# A Minibinder Against an Archaeal Roadblock/LAMTOR2 Domain Protein

The starting design was a helical minibinder of 73 residues, resting mainly by its second helix against a Roadblock/LAMTOR2 domain-containing protein from a Thermoplasmatota archaeon.

Target sequence: MEAIALTSKNGVPIASYMEREEENESFSTLSATIFGASEVIFSGFEKKNPNLVMGDSDDTVLLIRELGTNAVLSMLGDAEHKEELIDKIDEMVSEIDILQKASEIKEVLKK

Starting binder sequence: MEKRVVNMQEFLEMIKNSEYSLDTLKDLLIFAKMMKLNEEMEIDQFTEEEQKMFEKAFEESKAILLRKIAELQ

Co-folded model of the target and the binder:
Amino acid sequence: MEAIALTSKNGVPIASYMEREEENESFSTLSATIFGASEVIFSGFEKKNPNLVMGDSDDTVLLIRELGTNAVLSMLGDAEHKEELIDKIDEMVSEIDILQKASEIKEVLKK
Amino acid sequence: MEKRVVNMQEFLEMIKNSEYSLDTLKDLLIFAKMMKLNEEMEIDQFTEEEQKMFEKAFEESKAILLRKIAELQ
């Protein structure tokens, strides 16, 4: 992947990986801006909030995935891997949701 | 001059030296898994030694994040 970023929805970078050394803050901030613009569009048509924004070209894919209410996970990579990346992100989000639910059950049982 | 570029070792050092909310810790765990996935997709570009170093740093990062998550729940 050319880039991976975890960014707050306010555009503040939390963590990033860039294969090349240019424009770290630009990728994070622009990704959050794109996601925010999509939220406004969906809201303007009274639709539920988007959870994924995708830019797709012949060789390159941009994926911007909502994480909870306050962050986005962004990546720029090879379009060949588009479907695998979407599936893997969904798996990772589901694993974290299961971990949270298991912890909530454990906490109730401790009392 | 210094960029916020995180390889797996830099990620490990960042999470050791910083405080995060519960929600951010969970997001960081997903980010770490994405970095590991990226390394796996490019595995043929790494020696066996480099692969072991990446795996060690990832497992340490995962363990630290899971511990910090448990402490805040």

All structures and binding effects described here were computed, not measured.

The binder's second helix lay across a largely hydrophobic surface, formed by target strands carrying Ile4, Leu6 and Leu67 and a target helix carrying Met92 and Ile96. Its first and third helices made only glancing contact. Each mutant was compared with the parent sequence, meaning the best design up to that point.

## Val5Ala, Ile30Trp and Lys33Arg

Binder Val5 grazed target Ser16 and Met18. Ile30 sat against target Leu67, Met92, Val93 and Ile96, while Lys33 lay on target Met92 and formed a salt bridge with Glu95. In terms of predicted binding, this mutant was a step backward.

Ala5 made no lasting contact, Trp30 additionally reached target Ile89, and Arg33 kept the salt bridge. However, binder Lys26 lost target Ile96 and Gln100. The bulky indole may have shifted the helix, although the mutations were not separated.

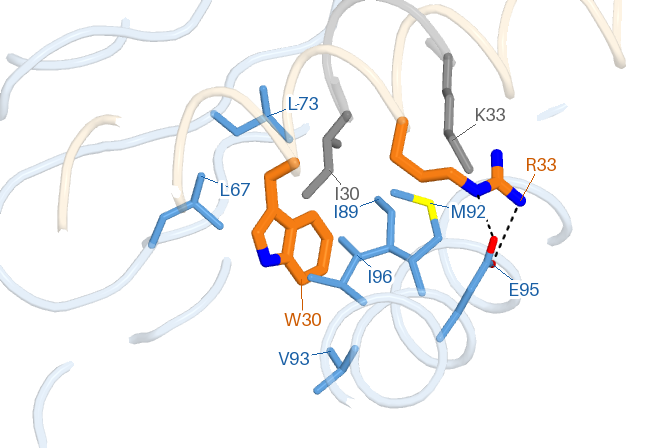
Ile30Trp and Lys33Arg near target Leu67, Met92 and Glu95, with old side chains gray, new ones orange and target residues blue. Here and below, any dashes link polar atoms that lie close in one sampled model; the text counts only contacts that most of the models share.

## Asn38Asp, Met41Ile and Leu66Met

Binder Asn38 hydrogen-bonded to the backbone of target Met1 and touched Ile4. Met41 rested on target His81 and Leu85, and Leu66, in the third helix, brushed target Leu99. The computed verdict was strongly detrimental.

No reliable binding mode emerged. Aspartate lacks asparagine's hydrogen-bond donor and isoleucine lacks methionine's reach, so either could have contributed.

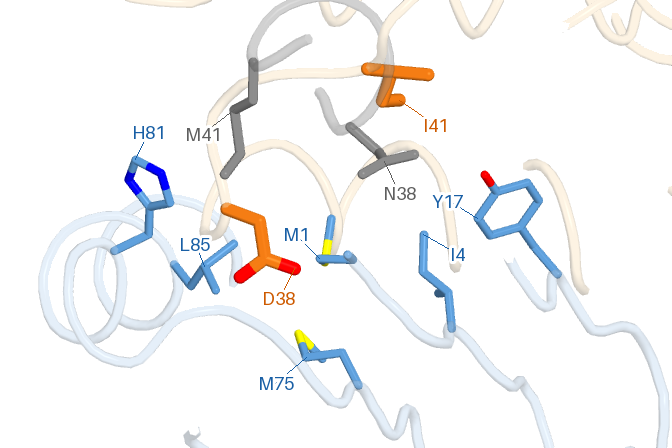
Met41Ile and Asn38Asp, overlaid on the parent's pose, near target Met1, His81 and Leu85.

## Thr24Asn, Ile30Arg and Leu66Asp

Binder Thr24 and Leu66 lightly touched target Ile14 and Leu99, respectively, while Ile30 occupied the hydrophobic patch around target Leu67. Relative to the parent sequence, the predicted interaction became much weaker.

The mutant could not be placed with confidence. Burying arginine's charge was a plausible cause, though Asp66 might also have destabilized the binder.

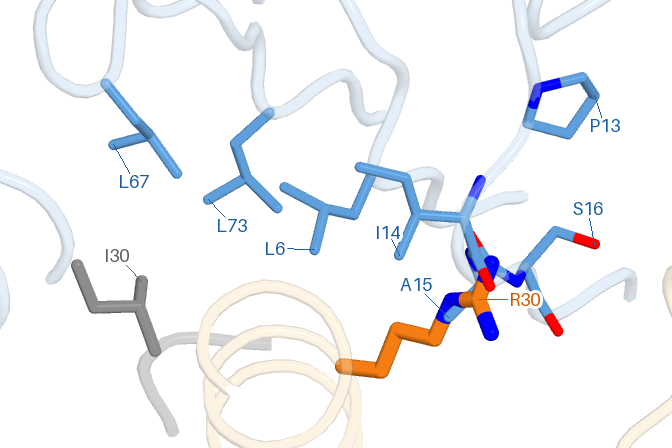
Ile30Arg, overlaid on the parent's pose, with target Leu6, Ile14 and Leu67.

## Val6Lys, Phe31Asn and Lys33Phe

Binder Val6 skimmed target Tyr17, Phe31 covered target Ile4, Ala5, Leu6, Ala15 and Ser16, and Lys33 paired with target Glu95. For modelled binding, this was a large step backward.

The arrangement of the complex became uncertain. Losing both a broad aromatic surface and a salt bridge probably mattered, in unknown proportions.

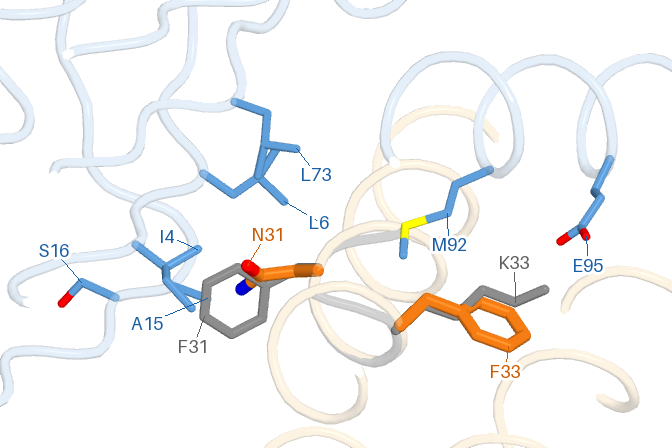
Phe31Asn and Lys33Phe, overlaid on the parent's pose, near target Ile4, Leu6 and Glu95.

## Leu28Ile, Asn38Gly and Met41Tyr

Binder Leu28 leaned on target Leu6, Asn38 bonded to the target Met1 backbone, and Met41 met target His81 and Leu85. The combination was predicted to be highly detrimental.

No dependable pose was found. Glycine removes the side-chain hydrogen bond and favors helices poorly, but the reshaping at positions 28 and 41 could equally have been responsible.

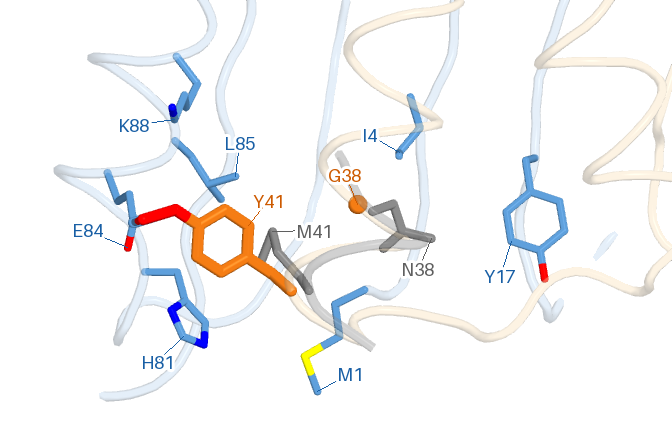
Met41Tyr and Asn38Gly beside target Met1, Ile4, His81 and Leu85.

## Ile30Glu

This mutation changed only binder Ile30, which nestled among target Leu67, Met92, Val93 and Ile96. It made the computed interaction far weaker than the parent's.

The binder no longer docked convincingly. A carboxylate here would have to shed its water with no positive partner among those residues, a likely reason for the loss.

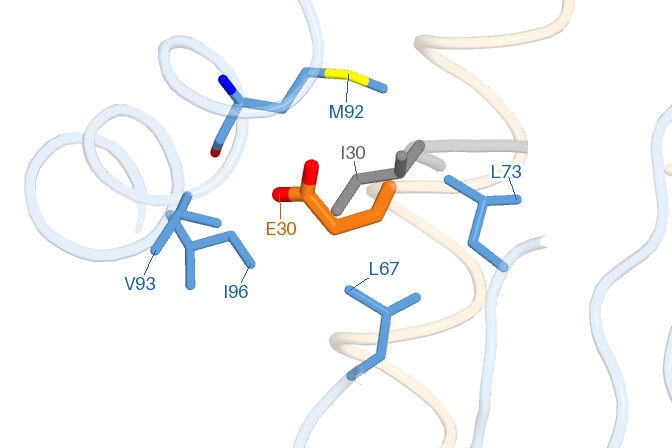
Ile30Glu among target Leu67, Met92, Val93 and Ile96.

## Lys3Arg, Lys26Met and Lys33Arg

Binder Lys3 had no persistent target contact. Lys26 lay along target Ile96 and hydrogen-bonded to Gln100, and Lys33 bridged to target Glu95. In predicted binding, the mutant fell far behind the parent sequence.

Its placement was unresolved. Arg33 had kept its salt bridge in an earlier mutant, so suspicion fell more on Met26, which could not replace lysine's hydrogen bond.

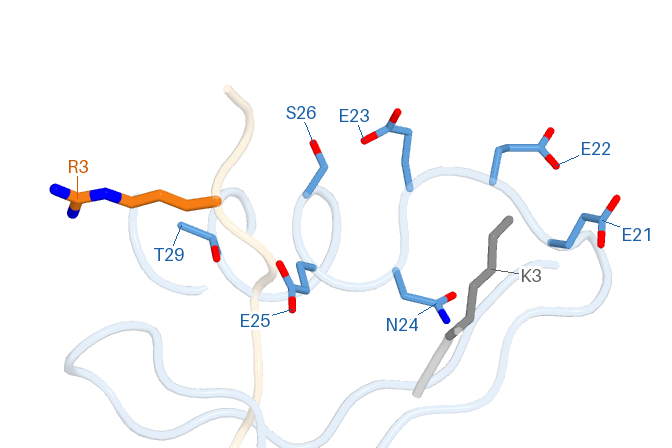
Lys3Arg, overlaid on the parent's pose, near target Glu21, Glu23 and Glu25.

## Lys3Arg, Lys26Ser and Lys33Ile

Binder Lys3 again started without a partner, while Lys26 and Lys33 reached target Gln100 and Glu95. The modelled effect was severely detrimental.

No trustworthy complex formed. Lysine offers a nonpolar stem for packing and a charged tip for polar partners, and neither serine nor isoleucine was likely to supply both.

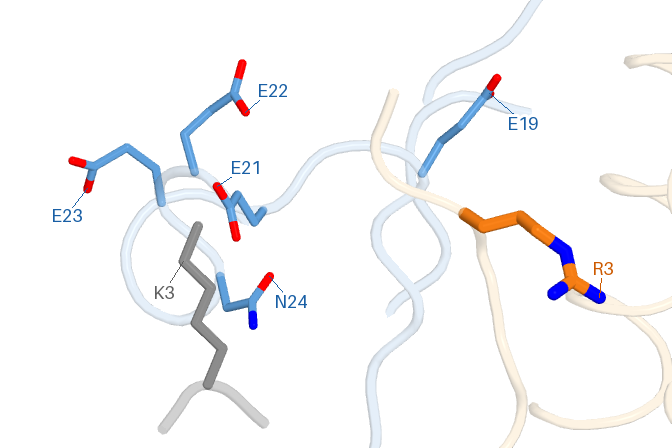
Lys3Arg, overlaid on the parent's pose, near target Glu19, Glu21 and Glu22.

## Leu28Val

Binder Leu28 made its contact with target Leu6. Relative to the parent sequence, valine made the expected interaction much weaker.

This small change alone left the pose in doubt, more than one modest contact readily explained. Branching next to the backbone, shared with the earlier Ile28, may have suited the helix or its packing poorly.

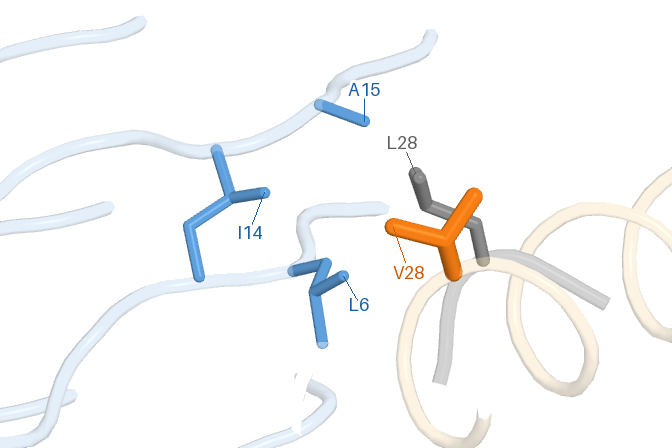
Leu28Val beside target Leu6, Ile14 and Ala15.

## Arg4Lys

Binder Arg4, in the first helix, only brushed target Ser16 and Asn24. In terms of predicted binding, Arg4Lys was neither a gain nor a loss.

Lys4 touched target Asn24 and formed a salt bridge with Glu25, while binder Asn38 lost contact with target Ile4. Exposed ion pairs compete with water, so this one probably added little. The parent kept Arg4.

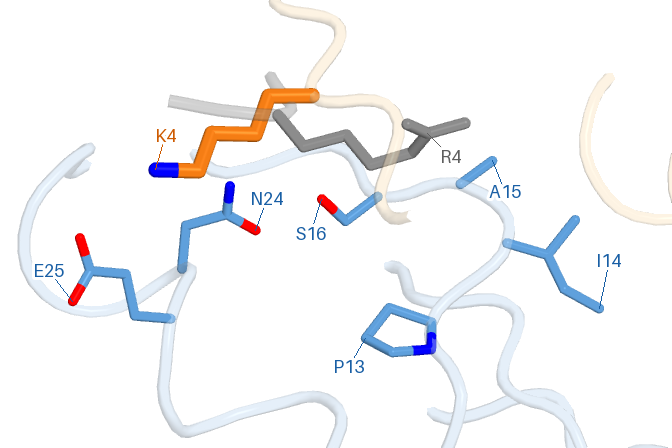
Arg4Lys near target Ser16, Asn24 and Glu25.

## Arg4Lys, Met14Glu and Lys33Ile

Binder Arg4 had its glancing contacts, Met14 grazed target Ile14 and Ala15, and Lys33 engaged target Met92 and Glu95. The computed verdict was sharply detrimental.

No pose could be trusted. Because Arg4Lys alone had been neutral, the likelier causes were the new charge at position 14 or the missing salt bridge at 33.

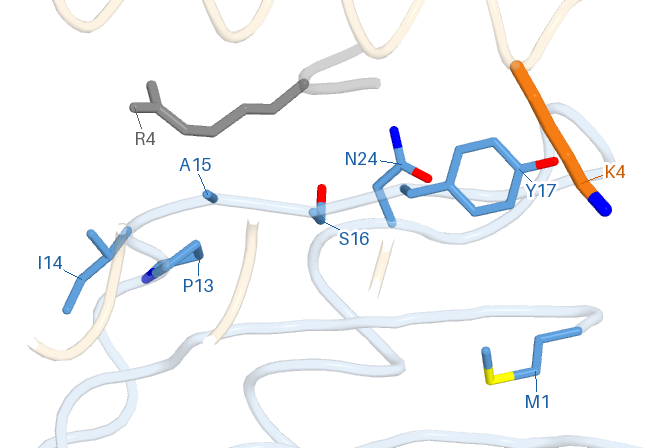
Arg4Lys, overlaid on the parent's pose, near target Ser16, Tyr17 and Asn24.

## Lys3Val, Lys26Phe and Leu28Lys

Binder Lys3 was free of the target, Lys26 contacted target Ile96 and Gln100, and Leu28 touched target Leu6. These mutations made the predicted interaction far weaker.

The binder found no well-defined position. Phe26 could not make lysine's hydrogen bond, and Lys28 brought charge to a hydrophobic site; either might have sufficed.

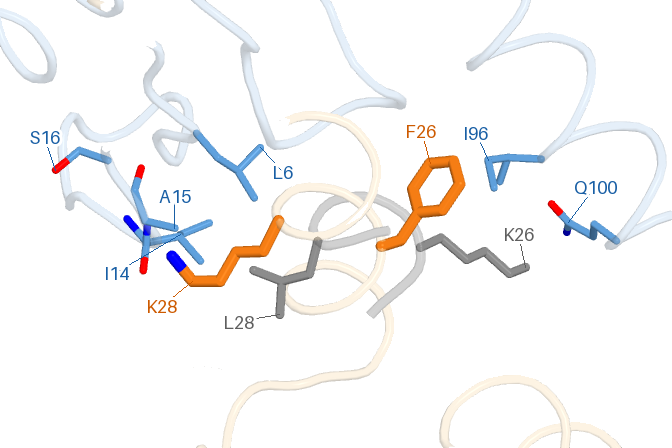
Lys26Phe and Leu28Lys, overlaid on the parent's pose, near target Leu6, Ile96 and Gln100.

## Glu42Ile

Binder Glu42 hydrogen-bonded to the backbone of target Met1 and lay close to target Glu19, another negative charge. In terms of predicted binding, Glu42Ile was an improvement, and the mutant became the parent sequence.

Ile42 itself made no stable target contact, but binder Arg4 and Asn7 now rested on target Tyr17, and binder Phe11 on target Ala15. Relief of charge repulsion probably outweighed the lost hydrogen bond and let the first helix settle closer.

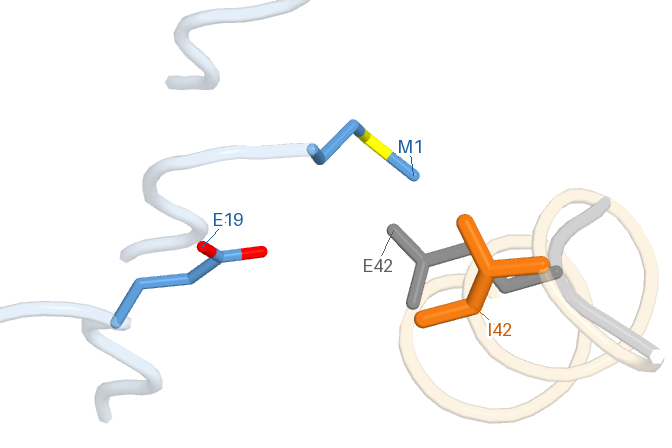
Glu42Ile with target Met1 and Glu19.

## Ile30Val, Met41Lys and Leu72Gln

In the new parent, binder Ile30 still filled its hydrophobic patch, Met41 touched target His81 and Leu85, and Leu72 had no regular partner. The combination was computed to be detrimental.

Val30 kept only target Leu67, Lys41 traded its packing for a salt bridge with target Glu84, and Gln72 stayed clear. The ion pair apparently did not repay the lost hydrophobic contact.

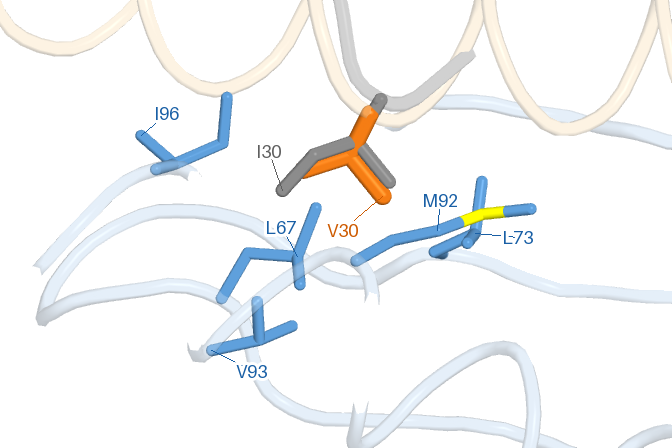
Ile30Val among target Leu67, Met92, Val93 and Ile96.

## Phe31Ile

Binder Phe31 spread across the target strands at Ile4, Ala5, Leu6, Ala15 and Ser16. Relative to the parent sequence, isoleucine made the modelled interaction much weaker.

A credible pose was lacking. Since isoleucine is also hydrophobic, the ring's size and flat shape were probably what this surface required, consistent with the earlier Asn31 mutant.

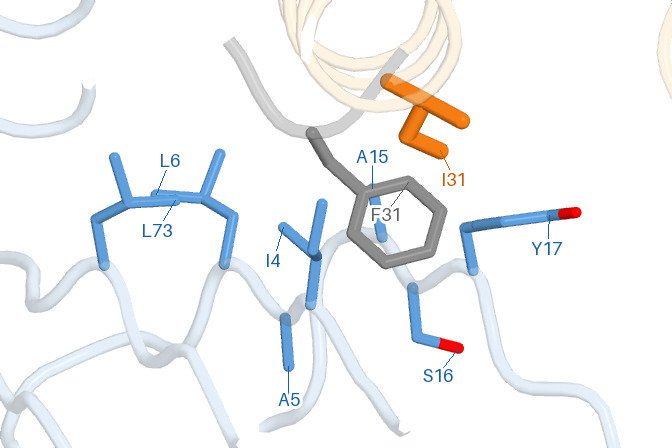
Phe31Ile over target Ile4, Leu6, Ala15 and Ser16.

## Lys3Arg, Arg4Gln and Asp27Ala

Binder Lys3 now grazed target Glu19. Arg4 lay against and hydrogen-bonded to target Tyr17 and formed a salt bridge with Glu19, while Asp27 touched target Leu6 and Leu67. For predicted binding, the mutant was a step backward.

Arg3 touched target Glu19 and bonded to the Met18 backbone, and Ala27 kept both leucine contacts. Gln4 held target Tyr17 but lost the salt bridge, a possible though unisolated cause.

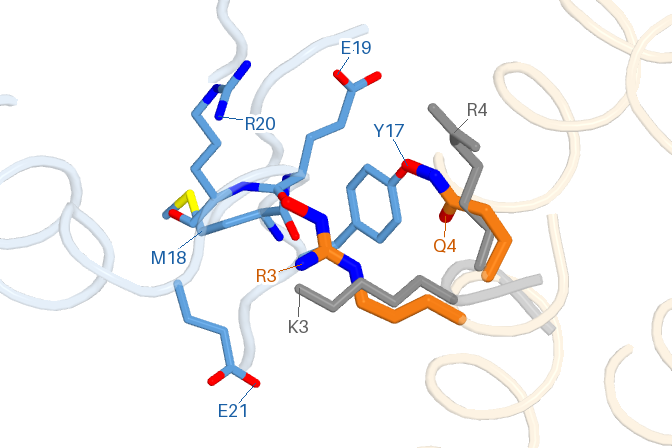
Lys3Arg and Arg4Gln near target Tyr17, Met18 and Glu19.

## Asn7Phe, Asp23Glu and Asp27Asn

Binder Asn7 rested on target Tyr17, Asp23 had no lasting contact, and Asp27 sat against target Leu6 and Leu67. The predicted verdict was beneficial, and all three mutations were kept.

Phe7 covered target Ser16 as well as Tyr17. The longer Glu23 hydrogen-bonded to the target loop, at the Thr69 side chain and the backbone of Thr69 and Asn70. Asn27 retained the leucine contacts without a charge. Binder Met35 also gained target Ile4, though Phe11 lost target Ala15. Each mutation plausibly helped, but none was tested alone.

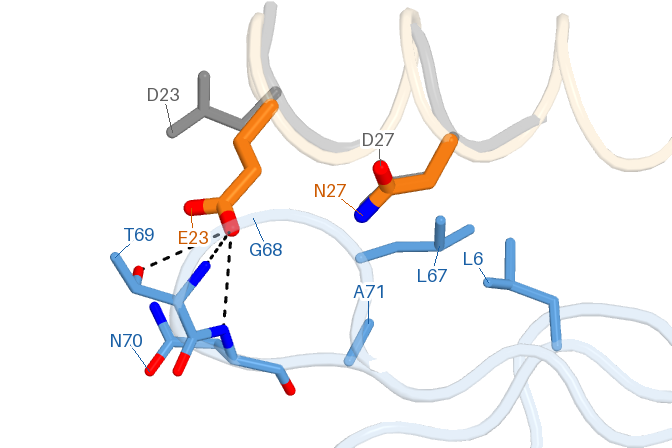
Asp27Asn and Asp23Glu near target Leu6, Leu67, Thr69 and Asn70.

## The final design

The best design overall carried Asn7Phe, Asp23Glu, Asp27Asn and Glu42Ile. It was predicted to bind better than the starting design, with a confidently modelled interface.

Final binder sequence: MEKRVVFMQEFLEMIKNSEYSLETLKNLLIFAKMMKLNEEMIIDQFTEEEQKMFEKAFEESKAILLRKIAELQ

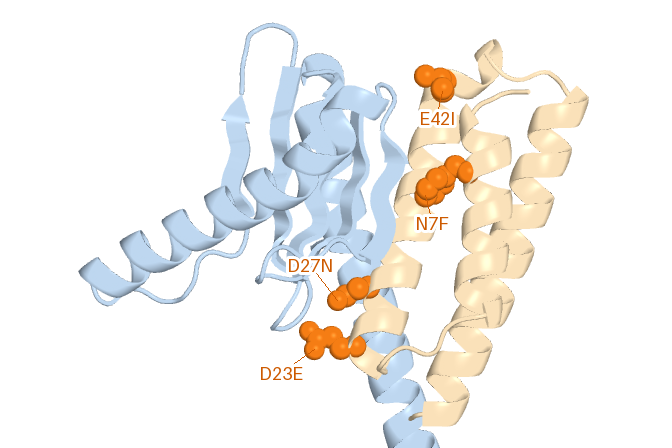
The whole final complex, with the target pale blue, the binder pale orange and side chains differing from the start as orange spheres.

## What this target wanted from a binder

The predictions favored a closely fitted hydrophobic face on the binder's second helix. Single mutations gave the clearest evidence, supporting Ile30 against target Leu67, Met92, Val93 and Ile96, aromatic Phe31 over the target strands, and Leu28 against target Leu6. Binder Met34 and Met41 extended this face, although Met34 was never varied and Met41 never alone.

Around it, the predictions favored long or polar binder side chains with matching partners: Lys26 for target Gln100, Lys33 for target Glu95, Asn38 for the target Met1 backbone, Glu23 for the target Thr69 loop and Arg4 for target Glu19. Phe7 and uncharged Asn27 also belonged to the preferred design. Support for these choices came mostly from combined mutations.

The changes to avoid, according to the predictions, were charge and probably altered size at binder position 30, loss of the ring at 31, shortening or early branching at 28, and an acidic residue at 42, beside target Glu19.